# Designing a nanobody against the bacterial ATP synthase epsilon chain

Target, the bacterial ATP synthase epsilon chain: MVTQFNFELVSPEEKLISESAFQVTIPGQEGDVGVRAGHMSLVISMRPGVVTIQREENSVAEKIFIAGGFADIGQDHVTVLAEEAIPVANLSREKLEAELRDLEDDIKMADNDADIARIQNKKALVGVMLLSLAA

Starting binder, a 116-residue nanobody: QVQLVESGGGLVQPGGRLRLSCAASGFSFNFYDMQWYRQSPGTERELVAAIRGITGAADYGDSVKGRFTISRDNAKTTVYLEMNSLKPEDTATYYCSAKNFFNTYWGRGTQVTVSS

The two are predicted to dock like this:
């Protein structure tokens, strides 16, 4: 009975995770994708959000926040190519809220529309990170 | 490959000046806050100055306010530390650091010695 598949999480600099998994959930642009062994082949783009990794059928899932990227899904593997990744357990609400305040100050100091848009995008990312702590 | 390469350290007399440079590569420089830290033997690493990625807003440790200036050139992916009115207690290895919520990168350091 095949219930396990190979899960890899890779950033541009390193392979962060390479382990067997029972189930993962991927934050796809068009909605979350739950994956178990035997899933159809699929390549999806990801929105900023949480990848969950349940290593065994009865285990607690680990949560990894990713800032975007792609997932390659197949019958016996899932490879997540993340632009940036951090375990949700390593996030701090206090630090995230402080960063939001600093980003609001940055908007007041910004002197062009391109920089404002970049700061707004970073604010949106920090907001999603804060939501991941509430779940 | 992420690299932070410090340069510009050396030996200088008290009251002198130096300019440190940190050339960065291998990451999205504009989205990282940059810092200078320093460490003397037997002490903990101390924050000297920090500069925000997009806006360039700067902050300084109390012991260097008014004497040191941090700046960044995003086009050259380089951060600078202009050090004026140097004192013997500024003697340390100076480290460049890049931080965001996902990563912290460190340079190898450059030695600054302030001595008669």
């Amino acid at each position: 009975m095949v219930t396990q598949f190979n899960f890899e999480l890779v950033s541009p600099e390193e392979k962060l995770i390479s382990e067997s998994a029972f189930q993962v959930t991927i934050p796809g642009q068009e909605g979350d994708v739950g994956v178990r062994a035997g899933h159809m082949s699929l390549v999806i783009s990801m929105r900023p959000g949480v990848v969950t990794i349940q290593r065994e059928e009865n285990s607690v899932a680990e949560k990894i926040f990713i800032a975007g990227g792609f997932a390659d899904i197949g019958q016996d593997h899932v490879t997540v190519l993340a632009e940036e990744a951090i375990p949700v357990a390593n996030l701090s609400r206090e630090k995230l809220e402080a960063e939001l305040r600093d980003l609001e100050d940055d908007i007041k100091m910004a002197d062009n529309d391109a920089d404002i848009a970049r700061i707004q995008n970073k604010k949106a990312l920090v907001g999603v990170m804060l939501l991941s702590l509430a779940a | 490959q992420v690299q932070l390469v410090e340069s510009g350290g050396g030996l200088v007399q008290p009251g002198g000046r130096l300019r440190l440079s940190c050339a960065a590569s291998g990451f999205s420089f504009n989205f990282y806050d940059m810092q200078w830290y320093r460490q003397s033997p037997g002490t903990e690493r101390e924050l000297v100055a920090a500069i925000r990625g997009i806006t360039g807003a700067a902050d300084y440790g109390d012991s260097v306010k008014g004497r040191f200036t941090i700046s960044r050139d995003n086009a050259k992916t380089t951060v600078y530390l202009e050090m004026n009115s140097l004192k013997p207690e500024d003697t340390a290895t100076y480290y460049c650091s890049a931080k965001n919520f996902f990563n912290t990168y460190w340079g190898r350091g450059t030695q600054v010695t302030v001595s008669s």

Residues are numbered sequentially along each chain, not by an antibody convention. All structures and binding outcomes here came from computation, and none was measured.

The target site combined strand residues, including F65 and I86, with a helical surface bearing hydrophobic, acidic and basic side chains. The starting binder met it mainly through CDR2 and CDR3. Each mutant was made from the running best and compared with it.

Mutant 1. Binding after R52Y+T55N was predicted to be far weaker. In the binder's CDR2, R52 had formed salt bridges with target E99 and D106, and binder T55 had hydrogen-bonded to that same aspartate. The mutant could not be placed reliably. Removing a positive charge from an acidic patch was a plausible cause, although neither substitution was tested alone.

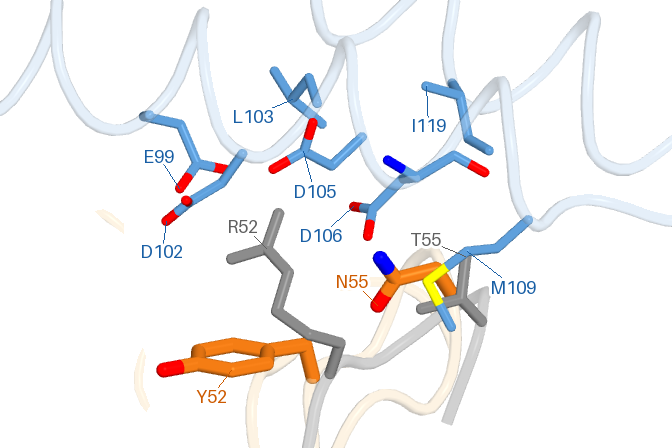
R52Y+T55N on the earlier pose near target E99, D102 and D106, with old side chains gray, new ones orange and target residues blue. Dashes in these pictures mark polar contacts in a single prediction; a bond that most other predictions lack is treated as absent in the text.

Mutant 2. With I54L+F102R, predicted affinity stayed about level, and the starting design was kept. The binding pose changed, however. Binder residue 54 left target D115, R118 and I119 for I17, E62, I64 and P87. Binder residue 102 left a largely hydrophobic pocket and lay near the like charge of target K15. The tie therefore said little about what the original site tolerated.

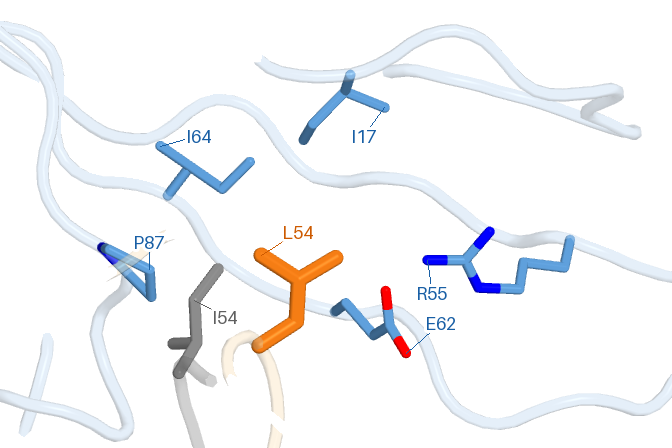
I54L near target I17, E62, I64 and P87, with the old binder laid onto the new pose.

Mutant 3. For F31G, the computed strength of binding grew, making it the running best. Both residues at this CDR1 position only grazed target K122, but binder R52 was no longer close to that lysine's like charge. Removing a bulky, little-used ring may have let the loops settle more favorably.

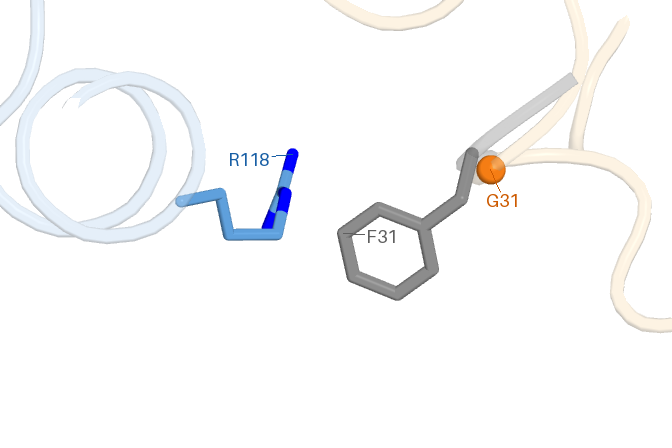
F31G beside target R118.

Mutant 4. Modelling of N100K+F102H indicated impaired binding. In CDR3, binder residue 100 exchanged a hydrogen bond with target E84 for a salt bridge. Binder F102 had nestled among target F65, A67, E84, A85, I86, L125 and M129, whereas the more polar histidine reached only I86 and L91. Binder F101 also shifted from target L96 and E99 to K122. The lost packing probably outweighed the added charge pairing.

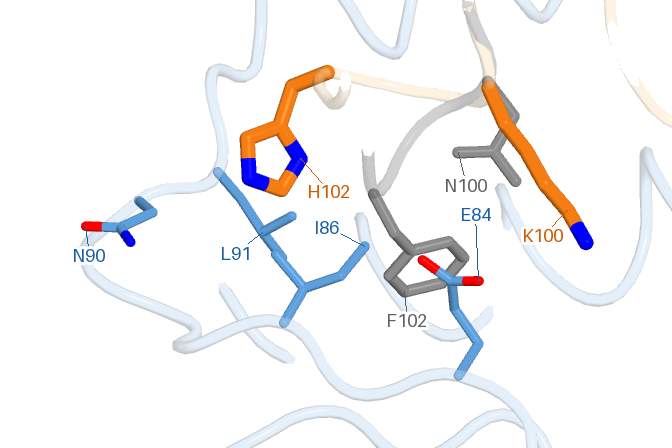
N100K+F102H near target E84, I86 and L91, with the old binder laid onto the new pose.

Mutant 5. In F101V, the binder's predicted hold on the target was stronger, and the substitution was carried forward. Valine kept this CDR3 position against target L96, E99 and M129, giving up V126, while binder R52 gained a salt bridge with target D102. The smaller hydrophobic side chain apparently preserved the useful packing and allowed a better fit nearby.

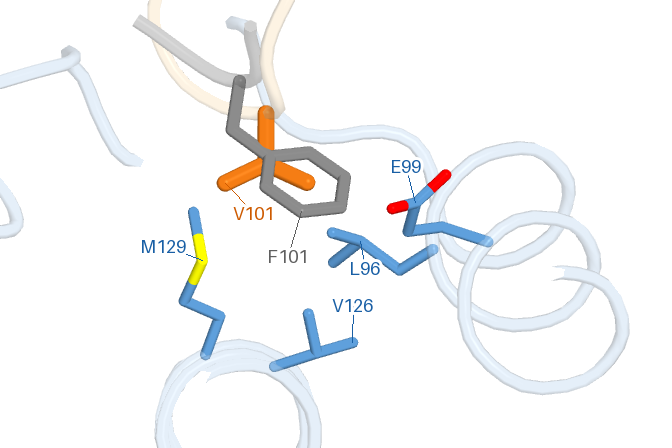
F101V among target L96, E99, V126 and M129.

Mutant 6. F102K sharply lowered predicted affinity. The phenylalanine had filled the pocket between the target's strands and its helical L125 and M129, and with lysine no dependable pose emerged. Burying a flexible, charged side chain in place of a nonpolar ring was probably too costly.

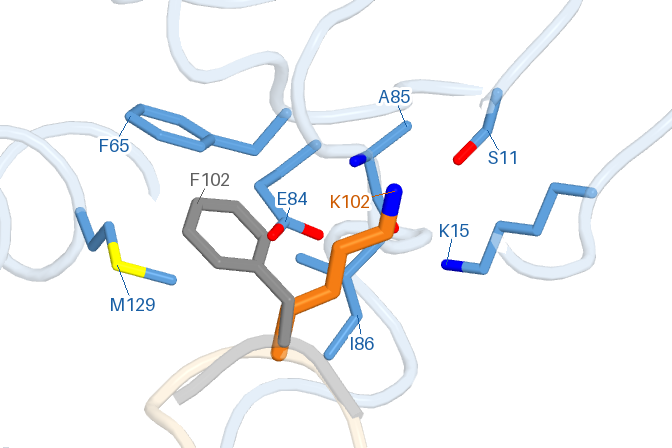
F102K on the earlier pose, near target F65, E84, I86 and M129.

Mutant 7. Binding after N30D+Y32R was predicted to be stronger, and both CDR1 substitutions joined the running best. Binder residue 30 went from a glancing contact with target R118 to a salt bridge, while binder residue 32 only brushed target E84 before and after. Binder T55 also gained packing against target M109. The salt bridge offered a natural explanation, but the two contributions were not separated.

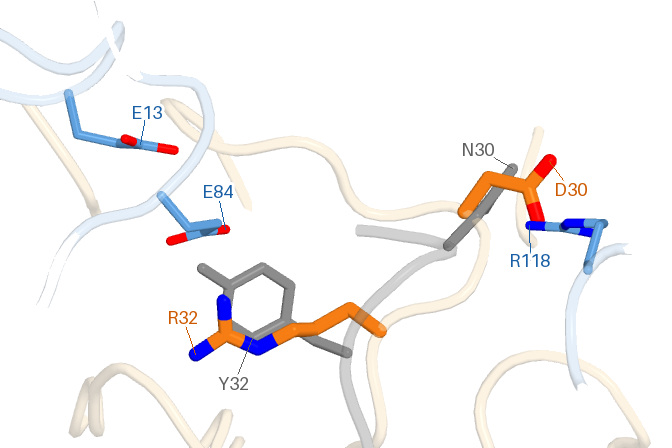
N30D+Y32R with target E13, E84 and R118.

Mutant 8. With R32D, expected affinity decreased greatly. The arginine's marginal contact with target E84 gave way to no lasting contact at all. Binder V2, I54 and T55 lost their packing against target E13, K122 and M109, respectively, although binder D30 gained a backbone hydrogen bond to target R118. Repulsion from the target's acidic E13 and E84 may have unsettled the interface, since charge acts beyond touching distance.

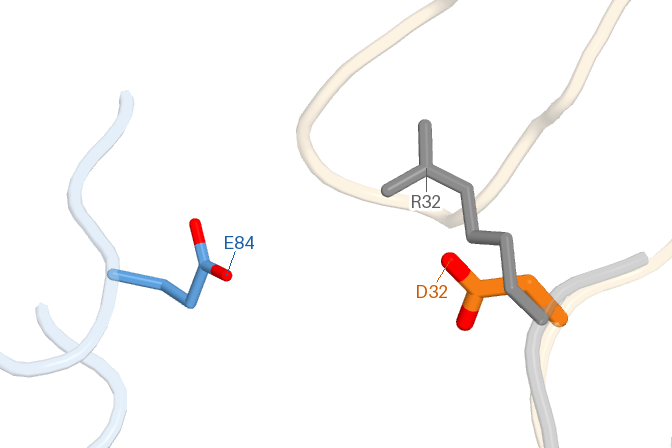
R32D beside target E84.

Mutant 9. For F102R, the computed strength of binding shrank greatly. Arginine formed a salt bridge with target E14 but retained only I86 from the pocket, and binder N103 lost its hydrogen bond to target E84. A new ion pair was apparently a poor exchange for a buried ring. In mutant 2, the same substitution had been tolerated alongside I54L and in a different pose.

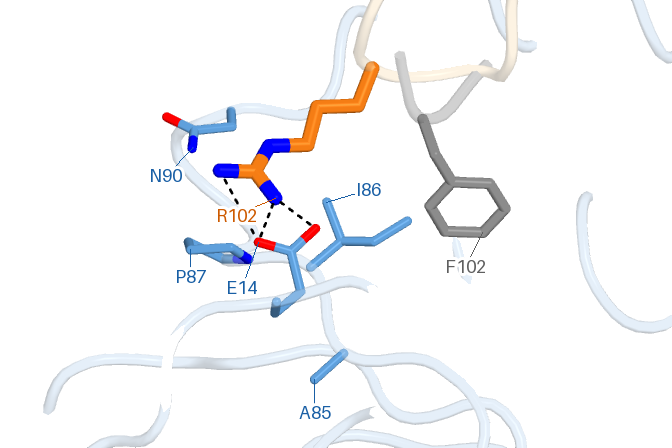
F102R near target E14 and I86, with the old binder laid onto the new pose.

Mutant 10. Modelling of R52S+V101G indicated severely impaired binding. The pose changed, and binder residue 52 traded salt bridges with target E99, D102 and D106 for a hydrogen bond to E99. Binder residue 101 traded packing against target L96, E99 and M129 for a backbone hydrogen bond to N90. Charge pairing and hydrophobic contact were lost together, so either could have been responsible.

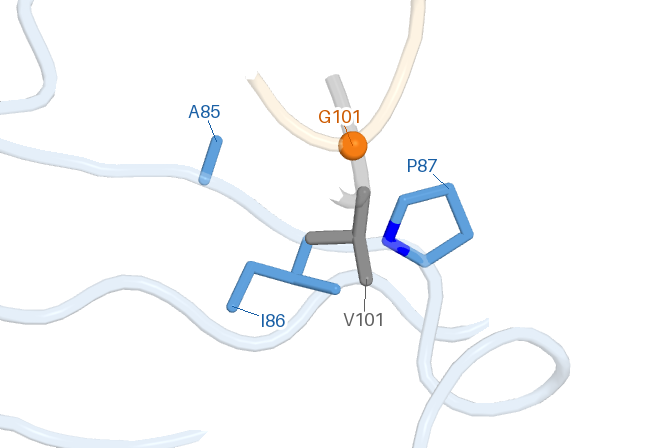
V101G near target A85, I86 and P87, with the old binder laid onto the new pose.

Mutant 11. In G26Q+R52W, the binder's predicted hold was far weaker. Binder G26, in CDR1, had scarcely reached target E13, whereas binder R52 had engaged the acidic helix. No trustworthy pose was found for the mutant. Tryptophan was the likelier cause, since its bulk could not replace arginine's charge.

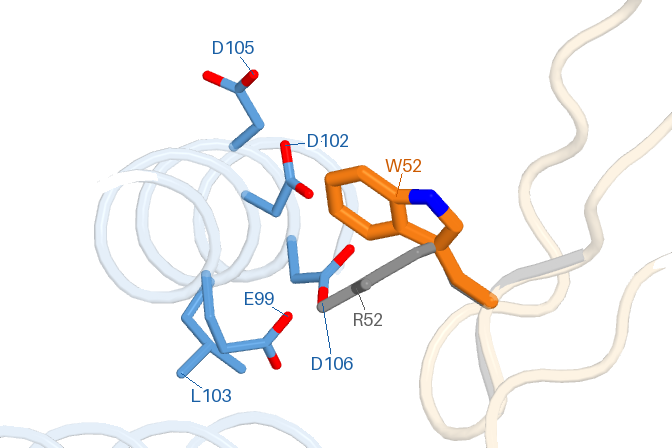
R52W on the earlier pose, near target E99, D102 and D106.

Mutant 12. G26Y left predicted affinity about unchanged and was not kept. Tyrosine, like glycine, only skimmed target E13, while binder T55 lost its packing against target M109. This peripheral position seemed to have room for a large side chain, which supported the interpretation of mutant 11.

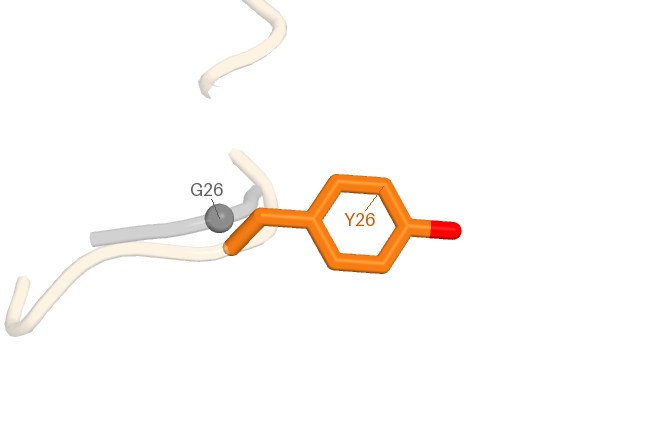
G26Y, with no target residue close enough to be drawn.

Mutant 13. Binding after G31P+I54Q was predicted to be far weaker. In the running best, binder G31 made a backbone hydrogen bond to target K122, and binder I54 rested against target D115, R118, I119 and K122. The mutant's placement was uncertain. Proline may have distorted CDR1, glutamine may have suited the helix's hydrocarbon surfaces poorly, or both.

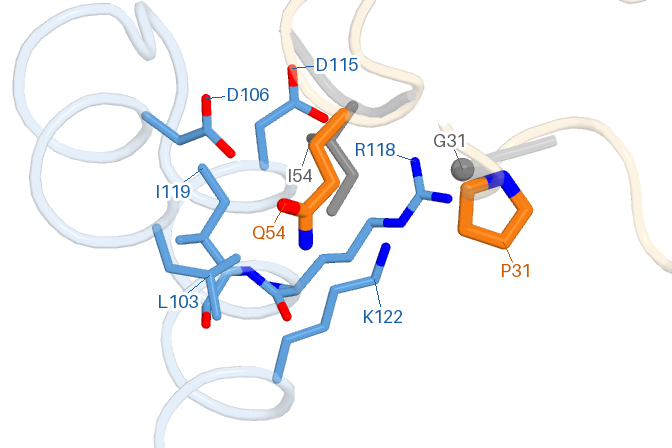
G31P+I54Q on the earlier pose, near target D115, R118, I119 and K122.

Mutant 14. With Y105I, expected affinity stayed about the same, and the running best was retained. The binder's CDR3 tyrosine had made only slight contact with target E13, and isoleucine had no consistent partner. The ring apparently contributed little.

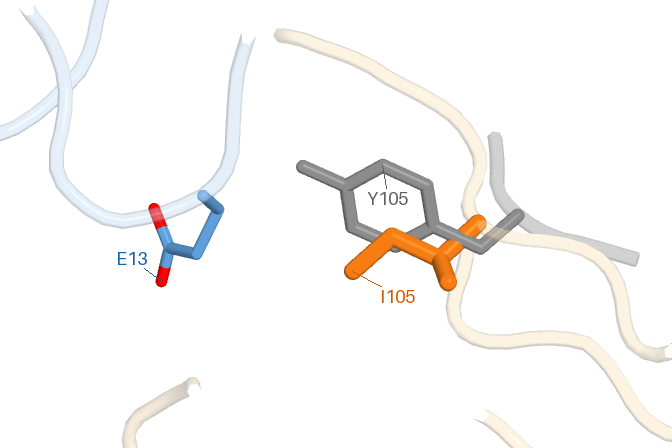
Y105I beside target E13.

Mutant 15. For Y105H, the computed strength of binding persisted, and tyrosine was again kept. Target E13 gained hydrogen bonds from binder H105 and N103 and a salt bridge from binder R32. However, binder N103 released target E84, and binder T55 left target M109. The gains and losses may have cancelled.

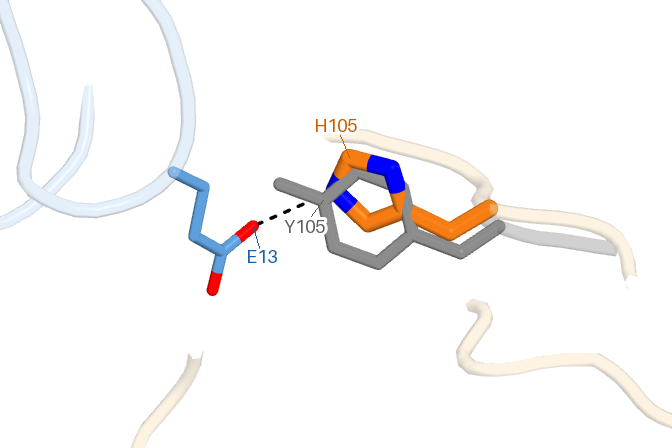
Y105H beside target E13.

Mutant 16. Modelling of R52S+F102L indicated greatly impaired binding. The substitutions removed both the arginine facing the target's acidic helix and the ring filling its pocket, and no credible pose remained. Leucine is hydrophobic but smaller than phenylalanine, and whether it could have served with binder R52 intact was not tested.

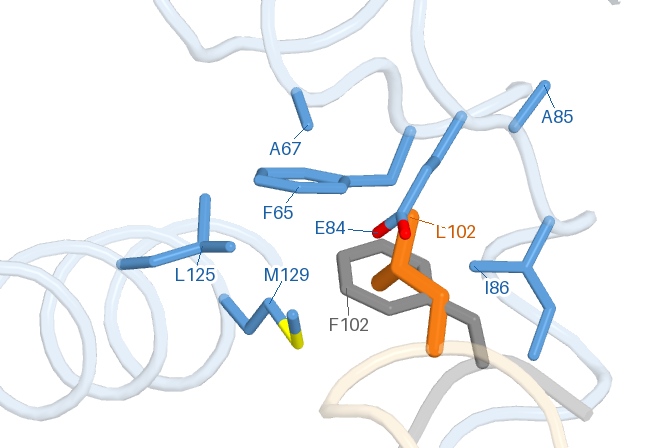
F102L among target F65, I86, L125 and M129.

Mutant 17. In N100Y, the binder's predicted hold was far weaker. Tyrosine pressed against target E84, which asparagine had only grazed in the running best. Meanwhile, binder G31 and I54 lost their contacts with target K122, and binder V101 lost target L96. The larger side chain may have levered the neighboring loops away.

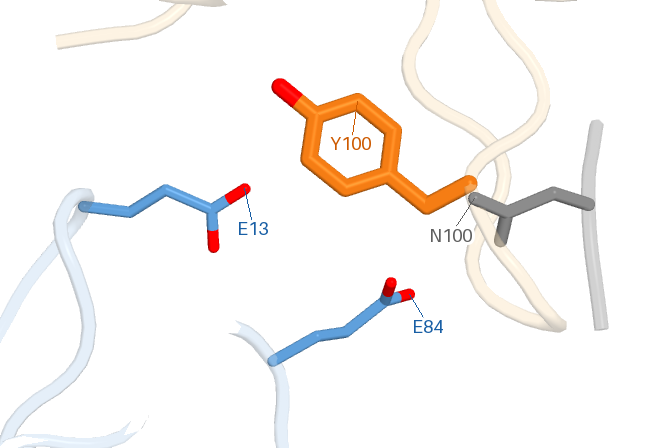
N100Y near target E13 and E84.

The overall best was mutant 7, which carried N30D+F31G+Y32R+F101V relative to the start. It was predicted to bind far better than the starting design, and its interface was modelled with confidence.

Final sequence: QVQLVESGGGLVQPGGRLRLSCAASGFSFDGRDMQWYRQSPGTERELVAAIRGITGAADYGDSVKGRFTISRDNAKTTVYLEMNSLKPEDTATYYCSAKNVFNTYWGRGTQVTVSS

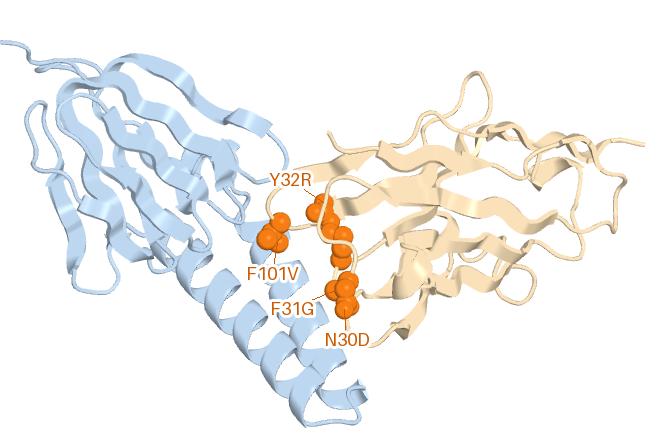
The final complex, with the target pale blue, the binder pale orange and side chains that differ from the start as orange spheres.

Against this target, the predictions favored two main anchors on the binder: phenylalanine at 102, in the pocket around target F65, I86, L125 and M129, and arginine at 52, facing target E99, D102 and D106. Hydrophobic binder I54 added packing around target I119, although positions 52 and 54 were only ever changed alongside others. Compact side chains were favored nearby, with valine at binder 101 against target L96 and M129 and glycine at binder 31 beside target K122. So was the pair of binder D30, opposite target R118, and binder R32, near target E84.

The changes tried at binder 26 and 105 alone made little difference. The predictions argued against charged or polar residues at binder 102, loss of the positive charge at 52, an acid at 32 and a bulky ring at 100. New polar contacts generally brought no predicted gain when they came at the expense of the central packing.